# Mutations at the interface of a minibinder and a VOC domain-containing protein

The target was a VOC domain-containing protein, and the starting design was a 64-residue minibinder.

Target sequence: MSNCLHLAIPAGDLNIAKTFYCDVLGCKTGNSEQGRWIDIDFWGNELTLHQSVERLPTVRHDVDMGAVAVPHFGIHLSENEFNALKQRIESAGLEYLDKPYRRFIGDEFEQETFFIEDPNGNVLEMKTMVNPEVLFKKS

Starting design: MKFPFLFIRDVTSEEELKKAKEKAKKVAEKHKDDPDVVVVLVVRFKDGSITSFLVKNGKLEVAR

The binder's first strand lay along a largely hydrophobic patch formed by target Thr19, Phe20, Val24, Leu94 and Pro119, and made a backbone hydrogen bond with target Ala92. Its second and third strands reached target Pro119 and Ile16. Salt bridges joined binder Lys2, Arg9, Asp10 and Arg44 to target Asp23, Glu95, Arg55 and Glu117, respectively.

All structures and binding outcomes here were computed, and none were measured. Each mutant was made from and compared with the working design, the best one up to that point.

## The first strand and its neighbors

The first mutant changed binder arginine 9 to proline and alanine 63 to arginine. Arg9 had paired with target Glu95, while Ala63 had grazed target Ile16. Predicted binding was much weaker, and no reliable pose emerged. Proline removes the charge and suits strands poorly, but the bulky Arg63 may also have contributed.

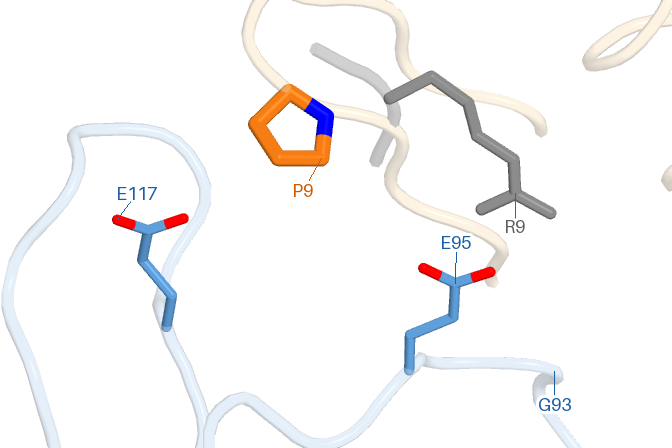
Arginine 9 to proline near target Gly93, Glu95 and Glu117, with the old side chain gray, the new one orange and target residues blue. Throughout, dashed lines are the polar contacts of just the one model drawn; the text follows the consensus of the predictions, so the two can differ.

Binder phenylalanine 5 to tyrosine added a hydroxyl to a ring that rested on target Ala92. The modelled interaction was essentially unchanged, and Phe5 was retained. Tyr5 made the same contact, suggesting that the hydroxyl neither helped nor interfered.

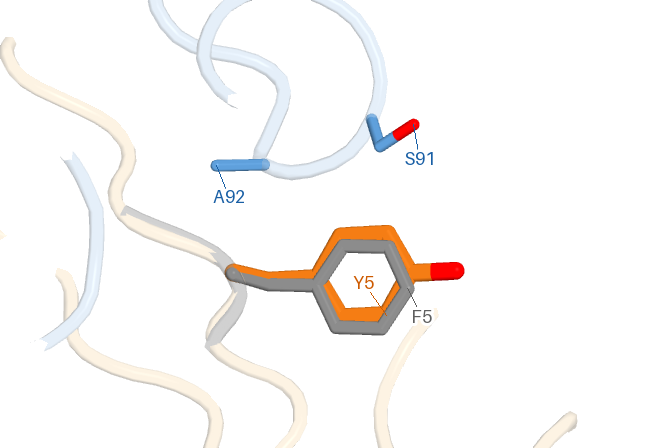
Phenylalanine 5 to tyrosine beside target Ser91 and Ala92.

Binder phenylalanine 5 to tryptophan was combined with isoleucine 8 to valine. The original residues had touched target Ala92 and target Leu94 and Pro119, respectively. This mutant was predicted to bind far more weakly. Trp5 added contact with target Gly93, but Val8 only brushed Leu94, and binder Arg64 left target Asp13. Reduced packing at position 8 was a plausible cause, though the mutations were not separated.

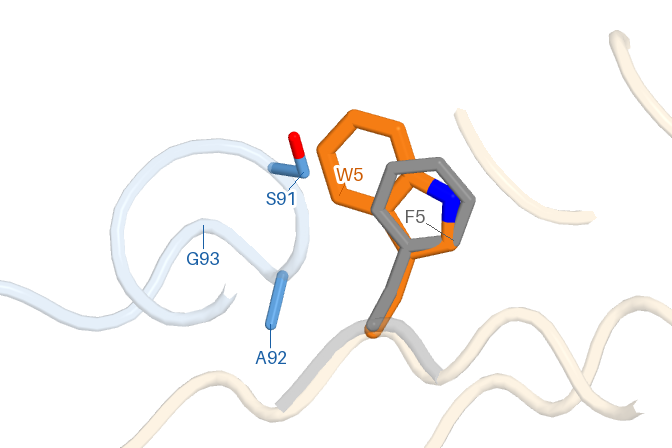
Phenylalanine 5 to tryptophan with target Ser91, Ala92 and Gly93.

Binder leucine 6 to lysine replaced a side chain nestled against target Thr19, Phe20, Val24 and Leu94. The mutation was predicted to weaken binding greatly and left no dependable pose. Burying a charge among these mostly nonpolar residues was probably too costly.

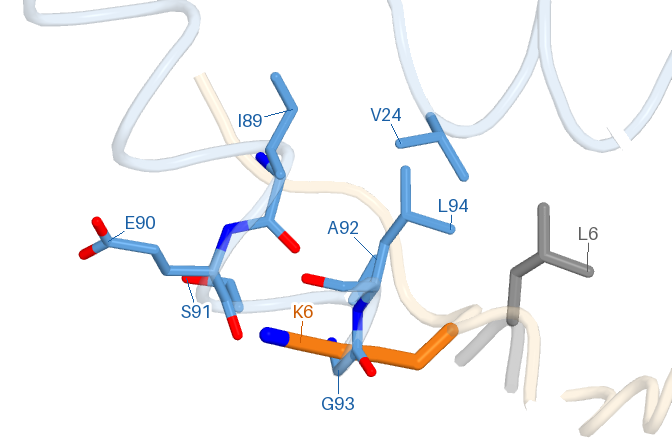
Leucine 6 to lysine, laid onto the earlier design's pose, near target Val24, Ala92 and Leu94.

Binder isoleucine 8 to valine was next paired with valine 42 to leucine. Both original residues had touched target Pro119, and Ile8 also met target Leu94. Predicted binding became much weaker, and the binder could not be placed with confidence. Shortening one side chain while lengthening the other may have spoiled their joint fit around Pro119.

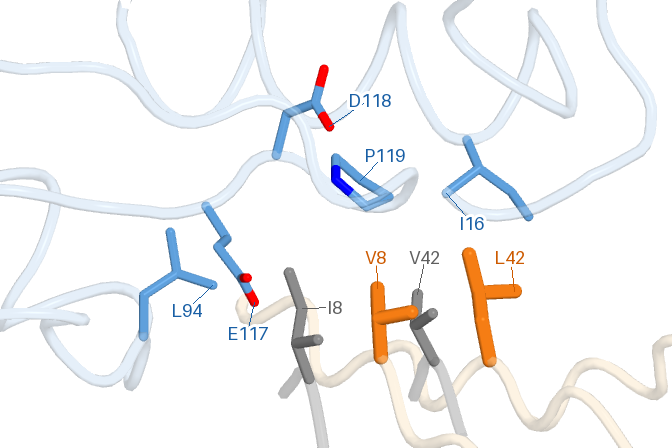
Isoleucine 8 to valine and valine 42 to leucine, with target Leu94, Glu117 and Pro119.

Binder leucine 6 to phenylalanine put an aromatic ring against target Thr19, Phe20, Val24 and Leu94, where the leucine had sat. The modelled interaction got stronger, and this mutant became the working design. Phe6 gave up Leu94 but reached target Ile16 and Pro119, keeping its other contacts and the backbone hydrogen bond to Ala92. Binder Val40 and Ala63 settled onto Ile16, and binder Lys2 packed against target Asp23. The larger side chain probably filled the patch better, outweighing the loss of binder Ile8's contact with Pro119 and binder Asp10's salt bridge.

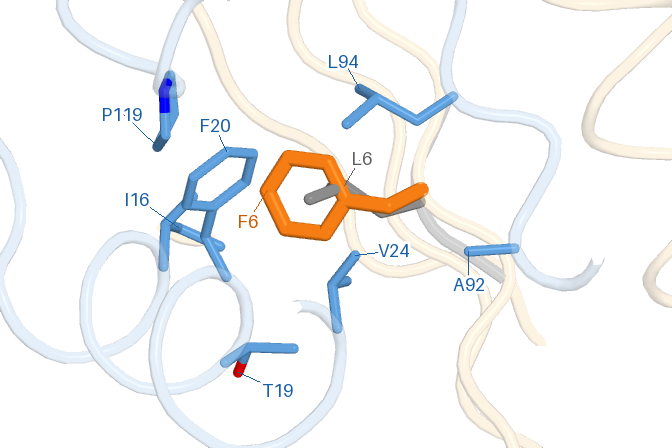
Leucine 6 to phenylalanine among target Ile16, Thr19, Phe20, Val24, Leu94 and Pro119.

## Contacts around the central patch

Binder proline 4 to isoleucine was made together with leucine 54 to arginine. Pro4 had lain against target Asp23 and Val24, and Leu54 had lightly touched target Ile16. The pair was predicted to weaken binding sharply, with no credible pose. Either the loss of proline's rigid ring or a new charge near Ile16 could have been responsible.

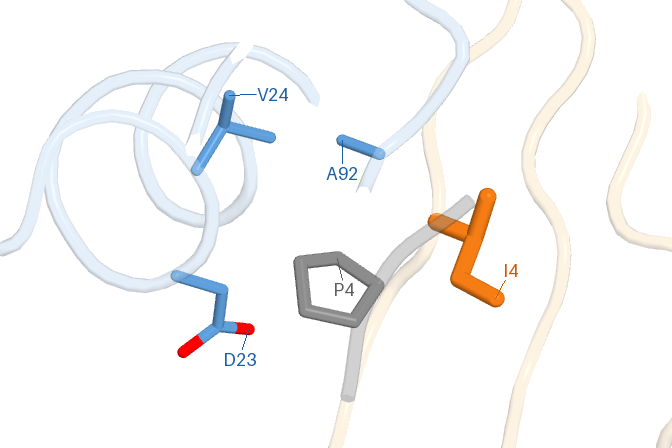
Proline 4 to isoleucine, laid onto the earlier design's pose, with target Asp23, Val24 and Ala92.

Another mutant changed binder phenylalanine 5 to leucine and isoleucine 8 to tyrosine. Phe5 now only skimmed target Ser91 and Ala92, while Ile8 rested on target Leu94. Predicted binding was far weaker. Leu5 packed on Ala92, and Tyr8 kept Leu94 while packing on target Glu117 and hydrogen bonding to its backbone. However, binder Phe6 traded target Ile16 for Leu94, and binder Phe7 lost target Gly93, so the new contacts may have come at the expense of the strand's seating.

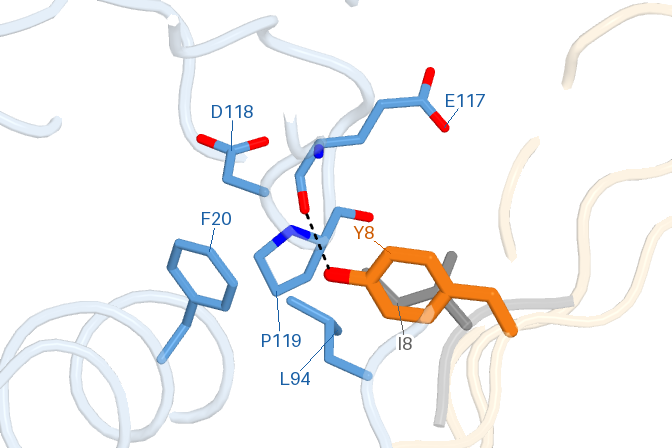
Isoleucine 8 to tyrosine with target Leu94, Glu117 and Pro119.

Binder serine 52 to phenylalanine enlarged a small third-strand residue that touched target Ile16. The mutant was predicted to bind more weakly. Phe52 contacted target Asp13 as well as Ile16, but binder Val40 and Ala63 both lost Ile16. The ring apparently crowded out its neighbors.

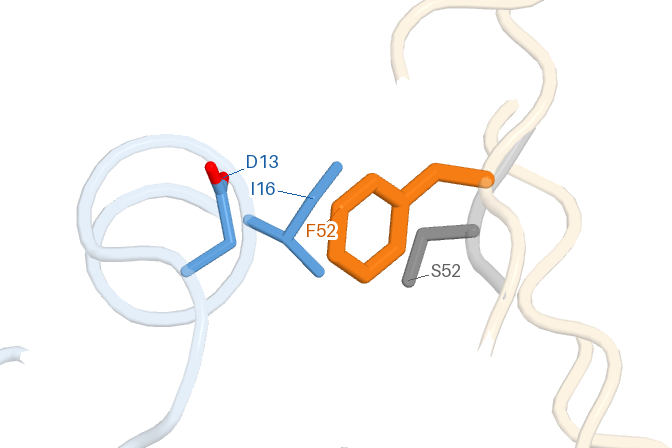
Serine 52 to phenylalanine beside target Asp13 and Ile16.

## The start of the first strand

Binder proline 4 to phenylalanine altered the residue facing target Asp23 and Val24. The modelled interaction got much weaker. The pose shifted, leaving Phe4 in only glancing contact with target Ser91 and Ala92. Binder Phe3 moved onto target Thr19 and Asp23 and binder Phe5 onto target Phe20, while binder Phe6 lost target Ile16 and Thr19.

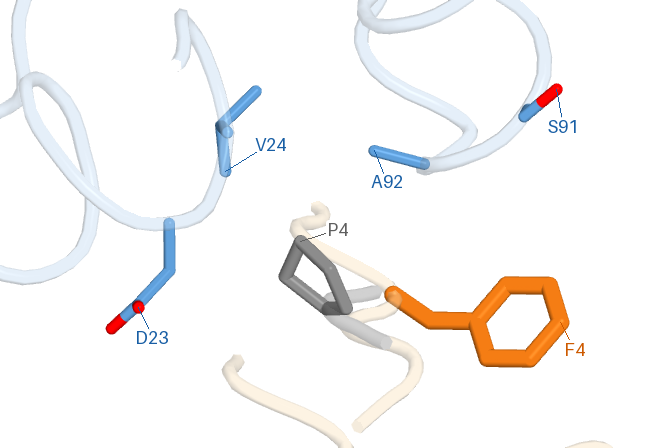
Proline 4 to phenylalanine with target Asp23, Val24, Ser91 and Ala92.

Binder proline 4 to isoleucine was then tested alone at the same contact with target Asp23 and Val24. Predicted binding was again far weaker, so the earlier Arg54 was not needed for a large loss. The pose shifted similarly: Ile4 moved to target Ala92, binder Phe3 and Phe5 met target Thr19, and binder Phe6 lost Thr19 and target Ile16. Since both hydrophobic replacements displaced the strand, proline's compact shape and restricted backbone probably held it in register.

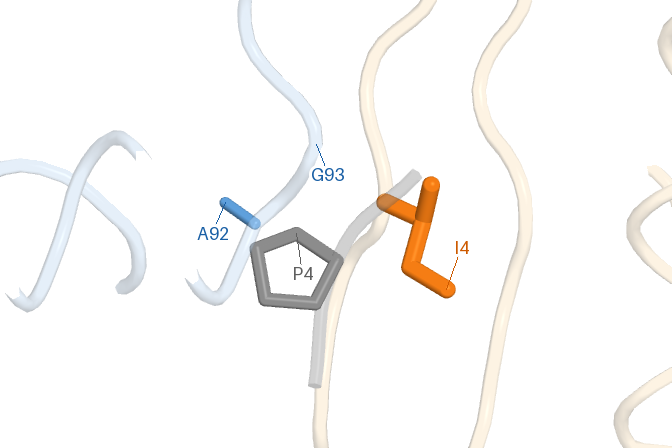
Proline 4 to isoleucine, with the old binder laid onto the new pose, near target Ala92 and Gly93.

## The middle of the first strand

Binder phenylalanine 6 to leucine was combined with phenylalanine 7 to asparagine. Phe6 had spanned the patch from target Ile16 to Val24, and Phe7 had covered target Gly93. Together they were predicted to weaken binding greatly. Leu6 regained target Leu94 but lost Ile16, Thr19 and Pro119, and Asn7 scarcely reached Gly93. The reversion undid the earlier gain, and the small, polar asparagine probably added to the loss.

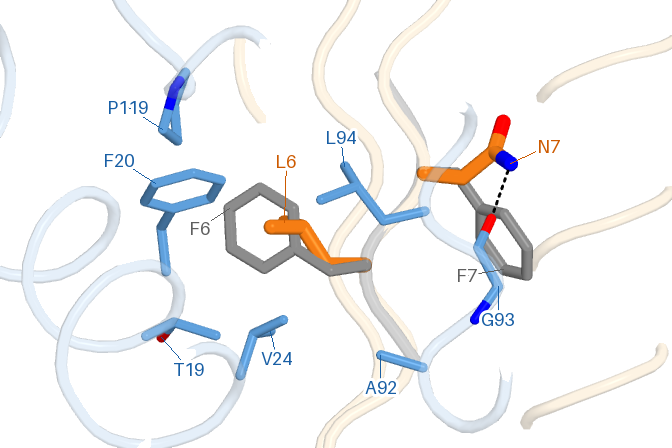
Phenylalanine 6 to leucine and phenylalanine 7 to asparagine, with target Phe20, Val24, Gly93 and Leu94.

Binder phenylalanine 6 to valine, in the central patch, accompanied serine 52 to phenylalanine, beside target Ile16. This mutant was predicted to bind much more weakly. Val6 kept the backbone hydrogen bond but packed only on target Val24, while Phe52 again met target Asp13 and Ile16 and binder Ala63 lost Ile16. The drop exceeded that from Phe52 alone, suggesting that valine was too short to fill the patch.

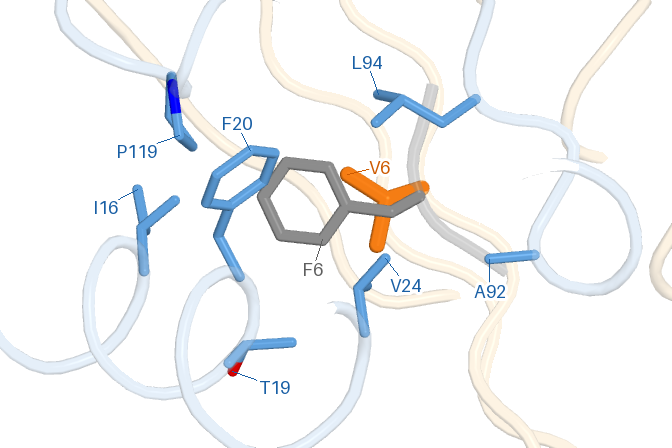
Phenylalanine 6 to valine with target Ile16, Thr19, Phe20, Val24 and Pro119.

Binder phenylalanine 7 to methionine and isoleucine 8 to methionine replaced the residues on target Gly93 and Leu94, respectively. The modelled interaction got weaker. Met8 extended from Leu94 to target Glu117, Asp118 and Pro119, whereas Met7 found no stable contact. Flexible chains may have served less well than a flat ring over glycine and a branched, strand-favoring residue beside it.

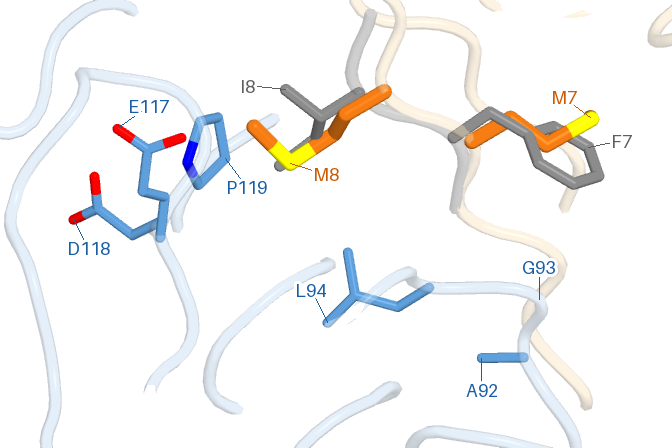
Phenylalanine 7 to methionine and isoleucine 8 to methionine, with target Gly93, Leu94, Glu117 and Pro119.

## The second and third strands and the terminal loop

Binder valine 38 to threonine was paired with arginine 44 to tryptophan. Val38 had grazed target Thr19, and Arg44 had formed a salt bridge with target Glu117 near the like-charged target Arg55. Predicted binding was much weaker. Thr38 made no lasting contact, and Trp44 packed on target Arg55, Glu117 and Gly121, while binder Phe7 and Ser52 lost their contacts. The missing salt bridge and added bulk were likely factors, although Thr38 could not be ruled out.

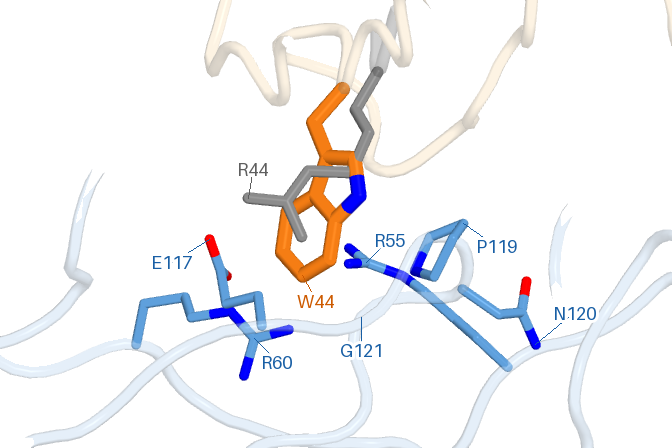
Arginine 44 to tryptophan with target Arg55, Glu117 and Gly121.

Binder valine 55 to serine was made with alanine 63 to asparagine. Val55 had no steady contact with the target, and Ala63 lay against target Ile16. This mutant was predicted to bind more tightly and became the working design. Asn63 kept Ile16 and added a hydrogen bond to target Asp13, and binder Asp10 recovered its salt bridge with target Arg55. The new hydrogen bond offered a plausible explanation, but an indirect effect of Ser55, which still made no steady contact, remained possible.

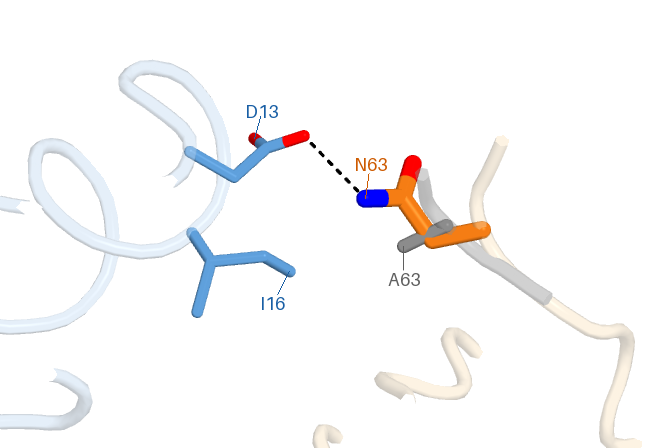
Alanine 63 to asparagine beside target Asp13 and Ile16.

## The resulting design

The best design carried leucine 6 to phenylalanine, valine 55 to serine and alanine 63 to asparagine. Its interface was modelled with confidence, and its predicted binding was stronger than that of the starting design.

Final sequence: MKFPFFFIRDVTSEEELKKAKEKAKKVAEKHKDDPDVVVVLVVRFKDGSITSFLSKNGKLEVNR

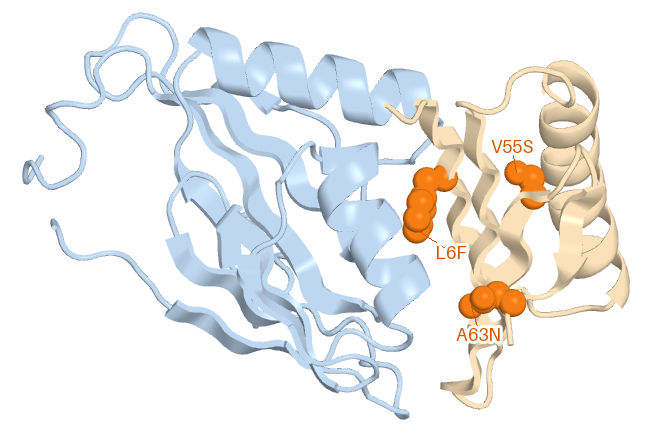
The final complex, with the target pale blue, the binder pale orange and side chains that differ from the start as orange spheres.

## What the target wants from a binder

The predictions favored a strand hydrogen bonded to target Ala92, with phenylalanine at binder position 6 filling the patch of target Ile16, Thr19, Phe20, Val24 and Pro119. A charged or smaller side chain there was disfavored. Proline was preferred at binder position 4, against target Asp23 and Val24, while position 5 accepted phenylalanine or tyrosine.

On the evidence of paired mutations only, the predictions also favored keeping binder Phe7 over target Gly93, Ile8 on target Leu94 and Val42 on target Pro119, along with the salt bridges from binder Arg9 and Arg44 to target Glu95 and Glu117. Near target Ile16 and Asp13, they favored a small residue at binder position 52 and, in combination with Ser55, a hydrogen-bonding asparagine at position 63. Bulky substitutions that gained contacts while displacing their neighbors were best avoided.